User: How can a nanobody grip a surface where greasy side chains sit among positively charged lysines and arginines? The target is a bacterial HTH merR-type domain-containing protein.

Target: MNQNDFKIGDLARATGTKVVTIRYYEKIGLLPPPGRSPGNYRSYNKAALDRLRFIRRCRGLGFPLDQIRELLDLAADVARPCAEVDAITATHLQEVERKIADLKALAAELRQISQTCTGGGTISNCRILNAMTSD

Starting nanobody: QVKLQESGGGLVQPGGSLRLSCASSVPILTIDVMGWYRQAPGKQRELVAGITRAGFTDYADSVKGRFTISRDDAKNTVFLQMNSLTTEDTAVYYCNAEKHEGIEMRDYWGQGTQVTVSS

This is the structural model for those sequences.
Amino acid sequence: MNQNDFKIGDLARATGTKVVTIRYYEKIGLLPPPGRSPGNYRSYNKAALDRLRFIRRCRGLGFPLDQIRELLDLAADVARPCAEVDAITATHLQEVERKIADLKALAAELRQISQTCTGGGTISNCRILNAMTSD
Amino acid sequence: QVKLQESGGGLVQPGGSLRLSCASSVPILTIDVMGWYRQAPGKQRELVAGITRAGFTDYADSVKGRFTISRDDAKNTVFLQMNSLTTEDTAVYYCNAEKHEGIEMRDYWGQGTQVTVSS
Repeated sequence: MNQNDFKIGDLARATGTKVVTIRYYEKIGLLPPPGRSPGNYRSYNKAALDRLRFIRRCRGLGFPLDQIRELLDLAADVARPCAEVDAITATHLQEVERKIADLKALAAELRQISQTCTGGGTISNCRILNAMTSD
Repeated sequence: QVKLQESGGGLVQPGGSLRLSCASSVPILTIDVMGWYRQAPGKQRELVAGITRAGFTDYADSVKGRFTISRDDAKNTVFLQMNSLTTEDTAVYYCNAEKHEGIEMRDYWGQGTQVTVSS
């Protein structure tokens, strides 16, 4: 049973990732170059599948590609201390949590502005417009 | 919720050209990947061309050099320029968009536009 000979279409289906995205990740070095099977098609193994699943998960969590590359490089260095990986992960988590807090604060501000301007008045009576024009 | 509307299909003679358009109800700058697929009668739907948000493009071997995918962010539209058409290009062409919605990636499909290449 050879689970290490995936065509690019199989990899795309297994990970929910478009073929163009897989090819893009190969071009920018986020995925290593694929092997070639006897039919001269791209051949991917379980490691490629797992790596792409990791990339897709991080993308879904909002990590930019540069941060994903850093995490992948850390994971590939098996001699690297676990504490170093924990610190980098904690830094990225802190950044994500800060962005969530900022977005929640912005949403609260927008919600309050929207509630203070609830209907069609004149422009002079629109609190949304007045709030946006004052500092 | 992304709505996609294809247009530009039709009947064309071999060697001719068509340009397909796919209009999006949301800014395509918020869409991670867009692409064109086609399905000929009795065959499975196949990828024709794709374009990432970064502008990287990829093509099926059967259309490489003849077809060009492009995007116009201001018009929220993705195009497929199809040149040197053959009868093997006859199919329903579908637009596809893949977009983040929170932590989930979702696919959206248009209803398709018919392309018929016949002498």

Advisor: It has to cover the nonpolar patches while leaving the charges with partners or water. All structures and binding outcomes here are computed, not measured. Numbering is sequential along each chain, with no antibody scheme. Each step alters the parent sequence, the best nanobody so far.

User: Does leucine in place of Thr52, with serine in place of Gly102, improve binding?

Advisor: Yes, an improvement is predicted, and this becomes the parent sequence. In CDR2, leucine meets the target's Val20 and Tyr24 as threonine does, and may suit these hydrophobic partners better. Ser102 has no lasting contact, and the nanobody's Asp32 loses its salt bridge to target Arg59. Neither replacement can be credited alone.

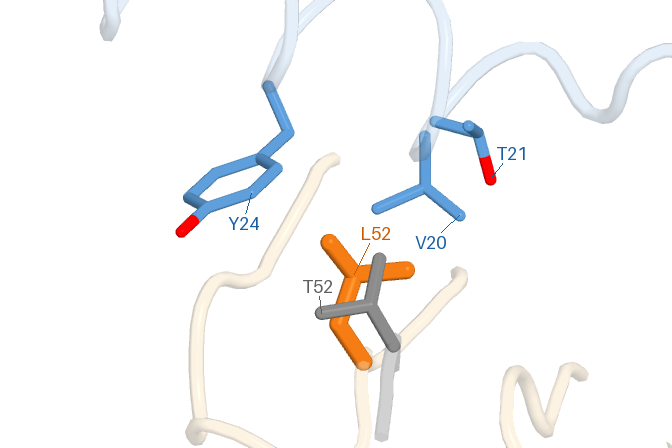
Leucine in place of Thr52 by Val20, Thr21 and Tyr24, with the old side chain gray, the new orange and target residues blue. Here and below, any dashes link polar atoms that lie close in one sampled model; the description keeps to bonds found in a majority of the models.

User: Could isoleucine in place of Leu52, with glutamine in place of His100, weaken the interaction?

Advisor: Unlikely; predicted binding stays similar, so the parent sequence stands. Isoleucine keeps the same partners, and glutamine, like histidine, only grazes the target's Arg59.

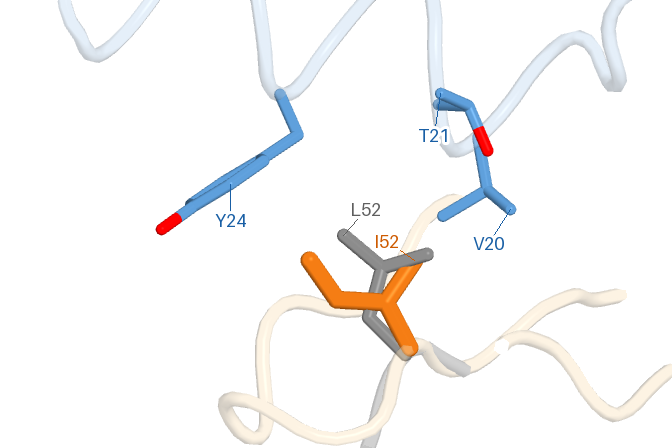
Isoleucine in place of Leu52, by target Val20, Thr21 and Tyr24.

User: True or false: asparagine in place of Gly50 would outperform the parent sequence.

Advisor: False, it is predicted to underperform badly, with no reliable binding arrangement. Gly50 brushes the target's Val20, so there may be no room for a side chain.

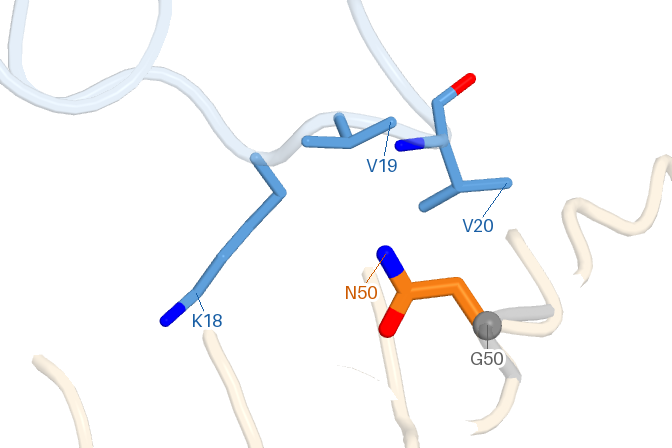
Asparagine in place of Gly50, laid onto the earlier pose by target Lys18, Val19 and Val20.

User: Does leucine in place of both Phe56 and Asp107 improve binding?

Advisor: No, a large regression is predicted, and the complex becomes uncertain. The variant gives up a ring lying against the target's Val20, Arg23, Tyr24 and Lys27, plus a salt bridge to its Lys18. Either loss could matter.

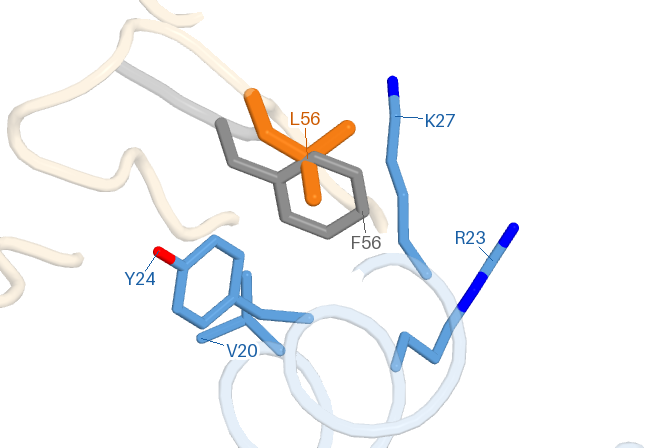
Leucine in place of Phe56, by target Val20, Arg23, Tyr24 and Lys27.

User: Could aspartate in place of Val33, with glutamine in place of His100, weaken the interaction?

Advisor: Yes, it likely weakens it greatly; the model finds no dependable fit. Glutamine seems harmless in the earlier pairing, so suspicion falls on aspartate. Val33, in CDR1, rests against the target's Lys18, and an opposite charge may be a poor substitute for that nonpolar contact.

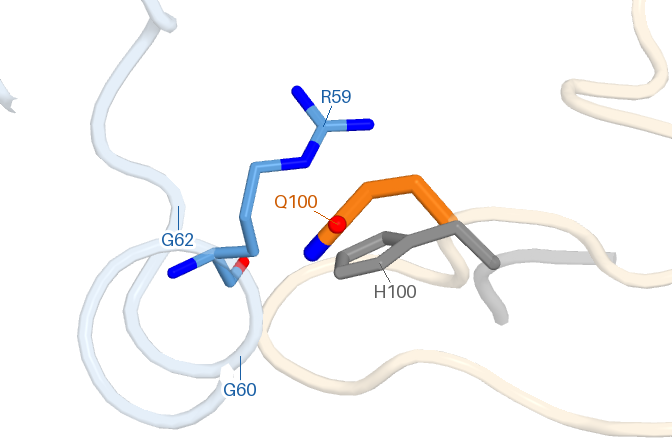
Glutamine in place of His100, by target Arg59, Gly60 and Gly62.

User: True or false: phenylalanine in place of Arg53, with glycine in place of Ser102, would outperform the parent sequence.

Advisor: False, it is expected to underperform. Neither position touches the target consistently, before or after, so contacts do not explain this.

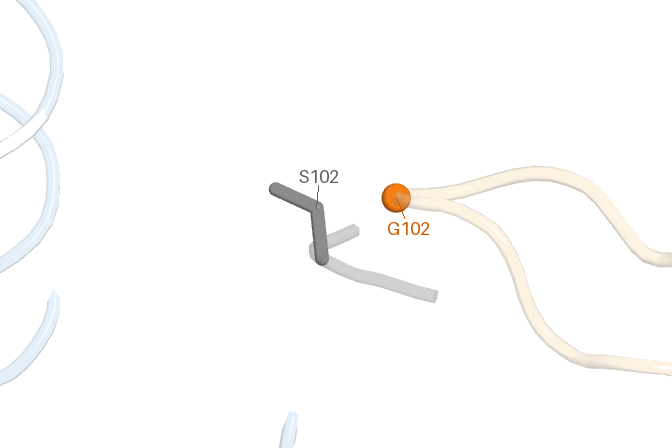
Glycine in place of Ser102, with no target residue close enough to draw.

User: Does isoleucine in place of Leu52, on its own, improve binding?

Advisor: No; predicted binding is neither better nor worse, and leucine stays. Both isomers lie against the target's Val20 and Tyr24, which seem indifferent to the branching.

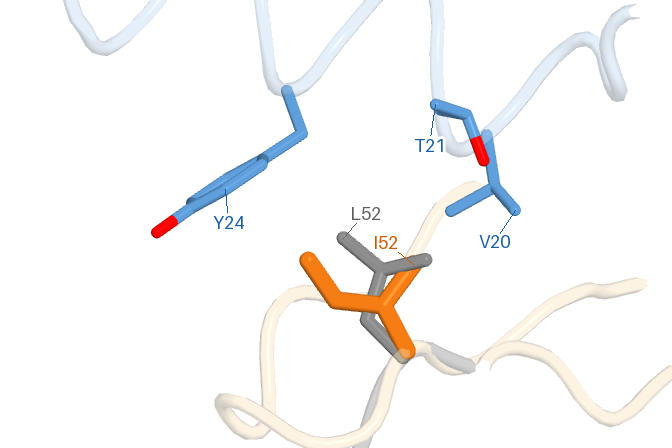
Isoleucine in place of Leu52, by target Val20, Thr21 and Tyr24.

User: Could valine in place of Ala54, with asparagine in place of Asp107, weaken the interaction?

Advisor: Unlikely; it should strengthen predicted binding, and both join the parent sequence. Valine reaches the target's Tyr24, which alanine no longer touches steadily. In CDR3, asparagine trades the salt bridge to target Lys18 for a hydrogen bond, so a charge there appears dispensable. Their separate contributions are unknown.

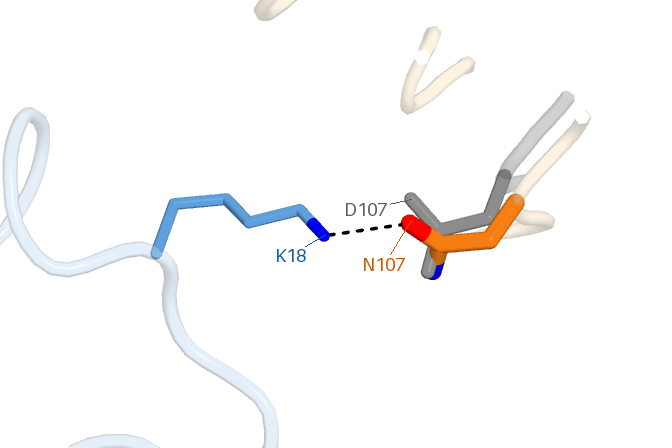
Asparagine in place of Asp107, by target Lys18.

User: True or false: serine in place of Phe56 would outperform the parent sequence.

Advisor: False, it is predicted to fall far behind, with no settled position on the target. This step isolates the ring, which probably supplies a broad face for the target's Val20, Tyr24 and the carbon stems of Arg23 and Lys27.

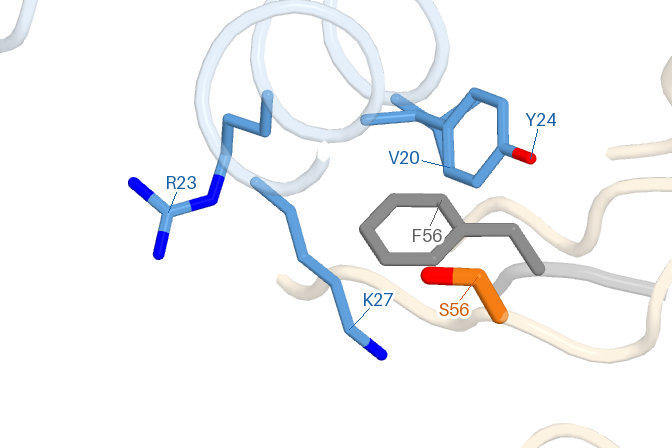
Serine in place of Phe56, by target Val20, Arg23, Tyr24 and Lys27.

User: Does isoleucine in place of Val33 improve binding?

Advisor: No, a large regression is predicted. Isoleucine still contacts the target's Lys18, and the nanobody's Glu98 even gains a salt bridge to that lysine. The contacts leave the drop unexplained, though the extra carbon may crowd a snug spot.

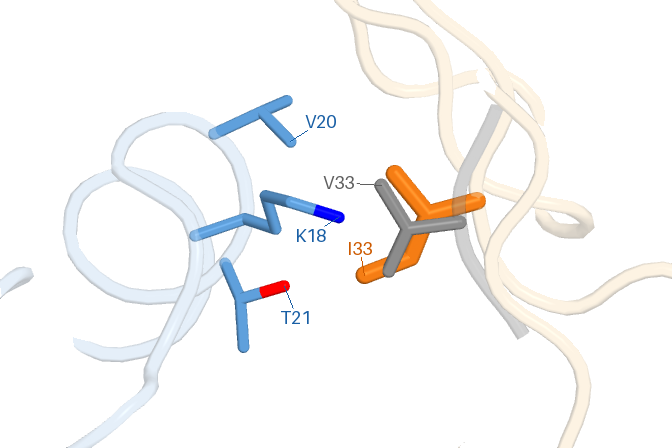
Isoleucine in place of Val33, by target Lys18, Val20 and Thr21.

User: Could phenylalanine in place of Met105 weaken the interaction?

Advisor: Unlikely; it is expected to strengthen it, and it enters the parent sequence. Methionine touches only the target's Arg56, while the ring also covers Arg59 and Gly60. Aromatic faces generally suit arginines and the exposed backbone of glycine. The nanobody also gains hydrogen bonds from Tyr37 to target Lys18 and from His100 to the Gly60 backbone.

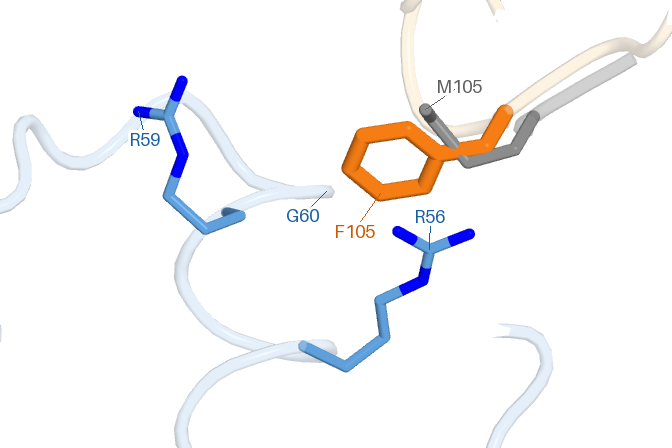
Phenylalanine in place of Met105, by target Arg56, Arg59 and Gly60.

User: True or false: serine in place of Phe56, with aspartate in place of His100, would outperform the parent sequence.

Advisor: False, it would underperform heavily in the prediction, with no trustworthy complex. Histidine's hydrogen bond to the target's Gly60 is forfeited, but Ser56 alone is already very damaging, so aspartate cannot be judged.

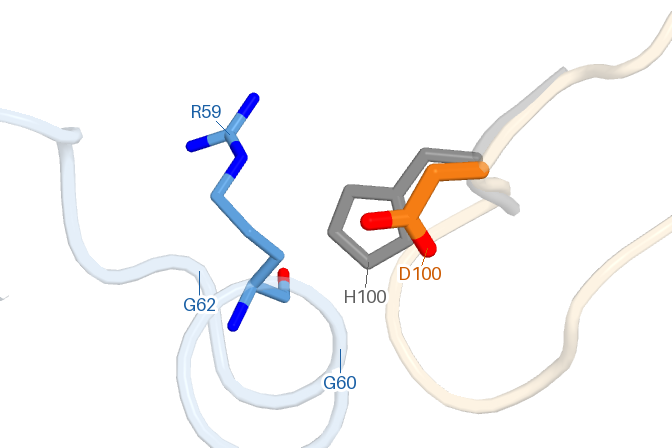
Aspartate in place of His100, laid onto the earlier pose by target Arg59, Gly60 and Gly62.

User: Does tryptophan in place of Asn96 improve binding?

Advisor: No, a regression is predicted. Tryptophan leans on the target's Lys18 where asparagine hydrogen-bonds to it, and the nanobody's Val33 and Tyr37 lose their hold on that lysine. Asp32 regains its salt bridge to target Arg59, but the bulky ring apparently disrupts more than it adds.

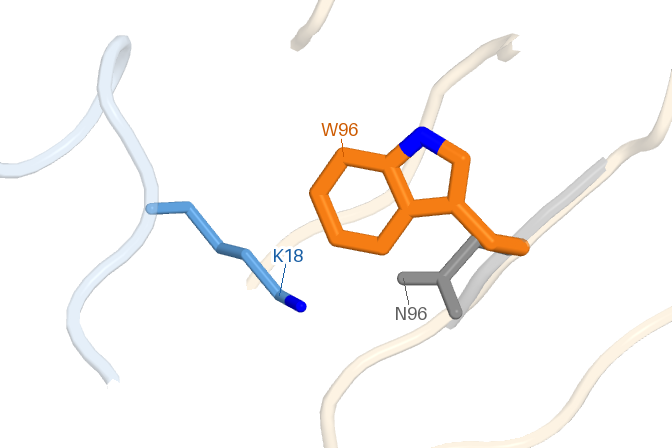
Tryptophan in place of Asn96, by target Lys18.

User: Could leucine in place of both Glu98 and Phe105 weaken the interaction?

Advisor: Yes, it likely weakens it severely, leaving no convincing model of the complex. Glu98 touches the target's Lys18 and forms a salt bridge with its Arg56, which Phe105 also covers. Charge and ring go together, so the blame cannot be divided.

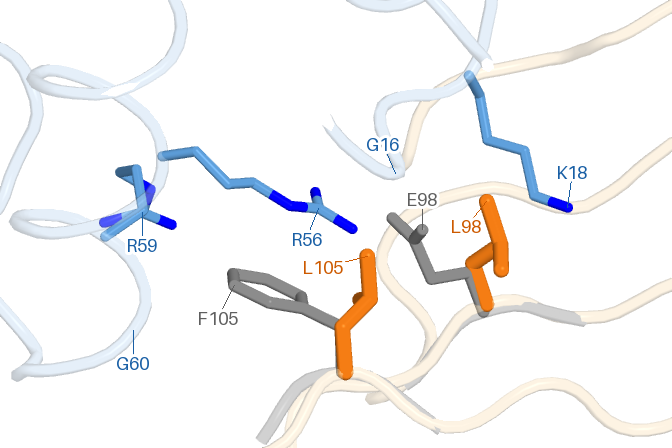
Leucine in place of Phe105 and Glu98, laid onto the earlier pose by target Lys18, Arg56, Arg59 and Gly60.

User: True or false: methionine in place of Val33, with tryptophan in place of Asn96, would outperform the parent sequence.

Advisor: False, it is predicted to do far worse, and its placement is unresolved. Both original residues contact the target's Lys18. Tryptophan alone costs less, suggesting that methionine adds to the harm.

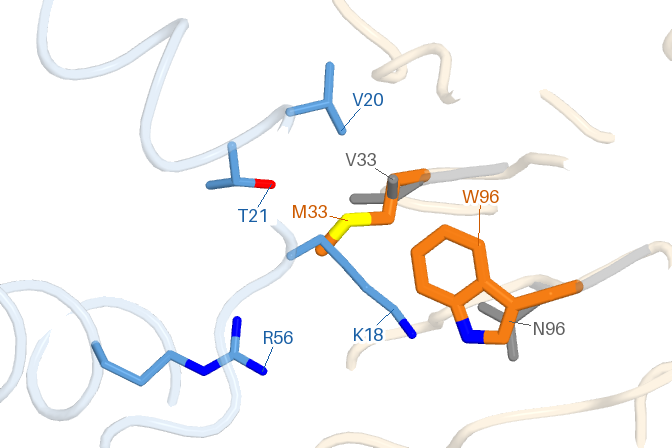
Methionine in place of Val33 and tryptophan in place of Asn96, laid onto the earlier pose by target Lys18, Val20, Thr21 and Arg56.

User: Which design is best overall, and what does this target want?

Advisor: The best carries Leu52, Val54, Ser102, Phe105 and Asn107. It is predicted to bind far better than the start, with a confidently modelled interface.

Final nanobody: QVKLQESGGGLVQPGGSLRLSCASSVPILTIDVMGWYRQAPGKQRELVAGILRVGFTDYADSVKGRFTISRDDAKNTVFLQMNSLTTEDTAVYYCNAEKHESIEFRNYWGQGTQVTVSS

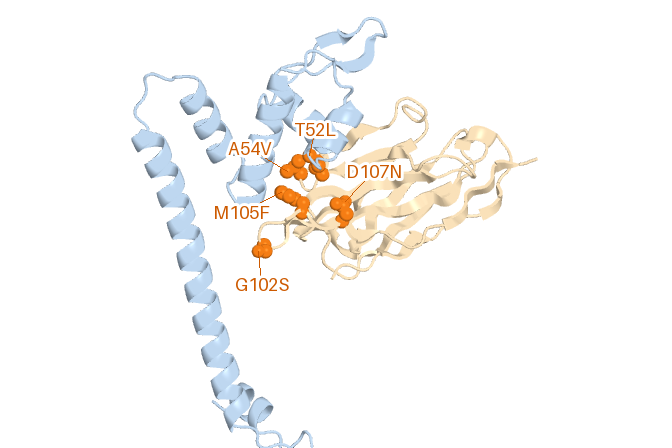
The final complex, target pale blue and nanobody pale orange, with side chains that differ from the start as orange spheres.

The predictions favor hydrophobic cover for the target's Val20 and Tyr24, supplied by leucine or isoleucine at nanobody position 52, Val54 and especially Phe56, with Asp58 pairing with target Arg23. They favor a second ring, Phe105, over the target's Arg56, Arg59 and Gly60, alongside a salt bridge from Glu98. Around target Lys18, they favor compact Val33 and hydrogen bonds from Tyr37, Asn96 and Asn107. They argue against shrinking Phe56, giving Gly50 a side chain, enlarging or charging Val33, and putting a bulky ring at position 96.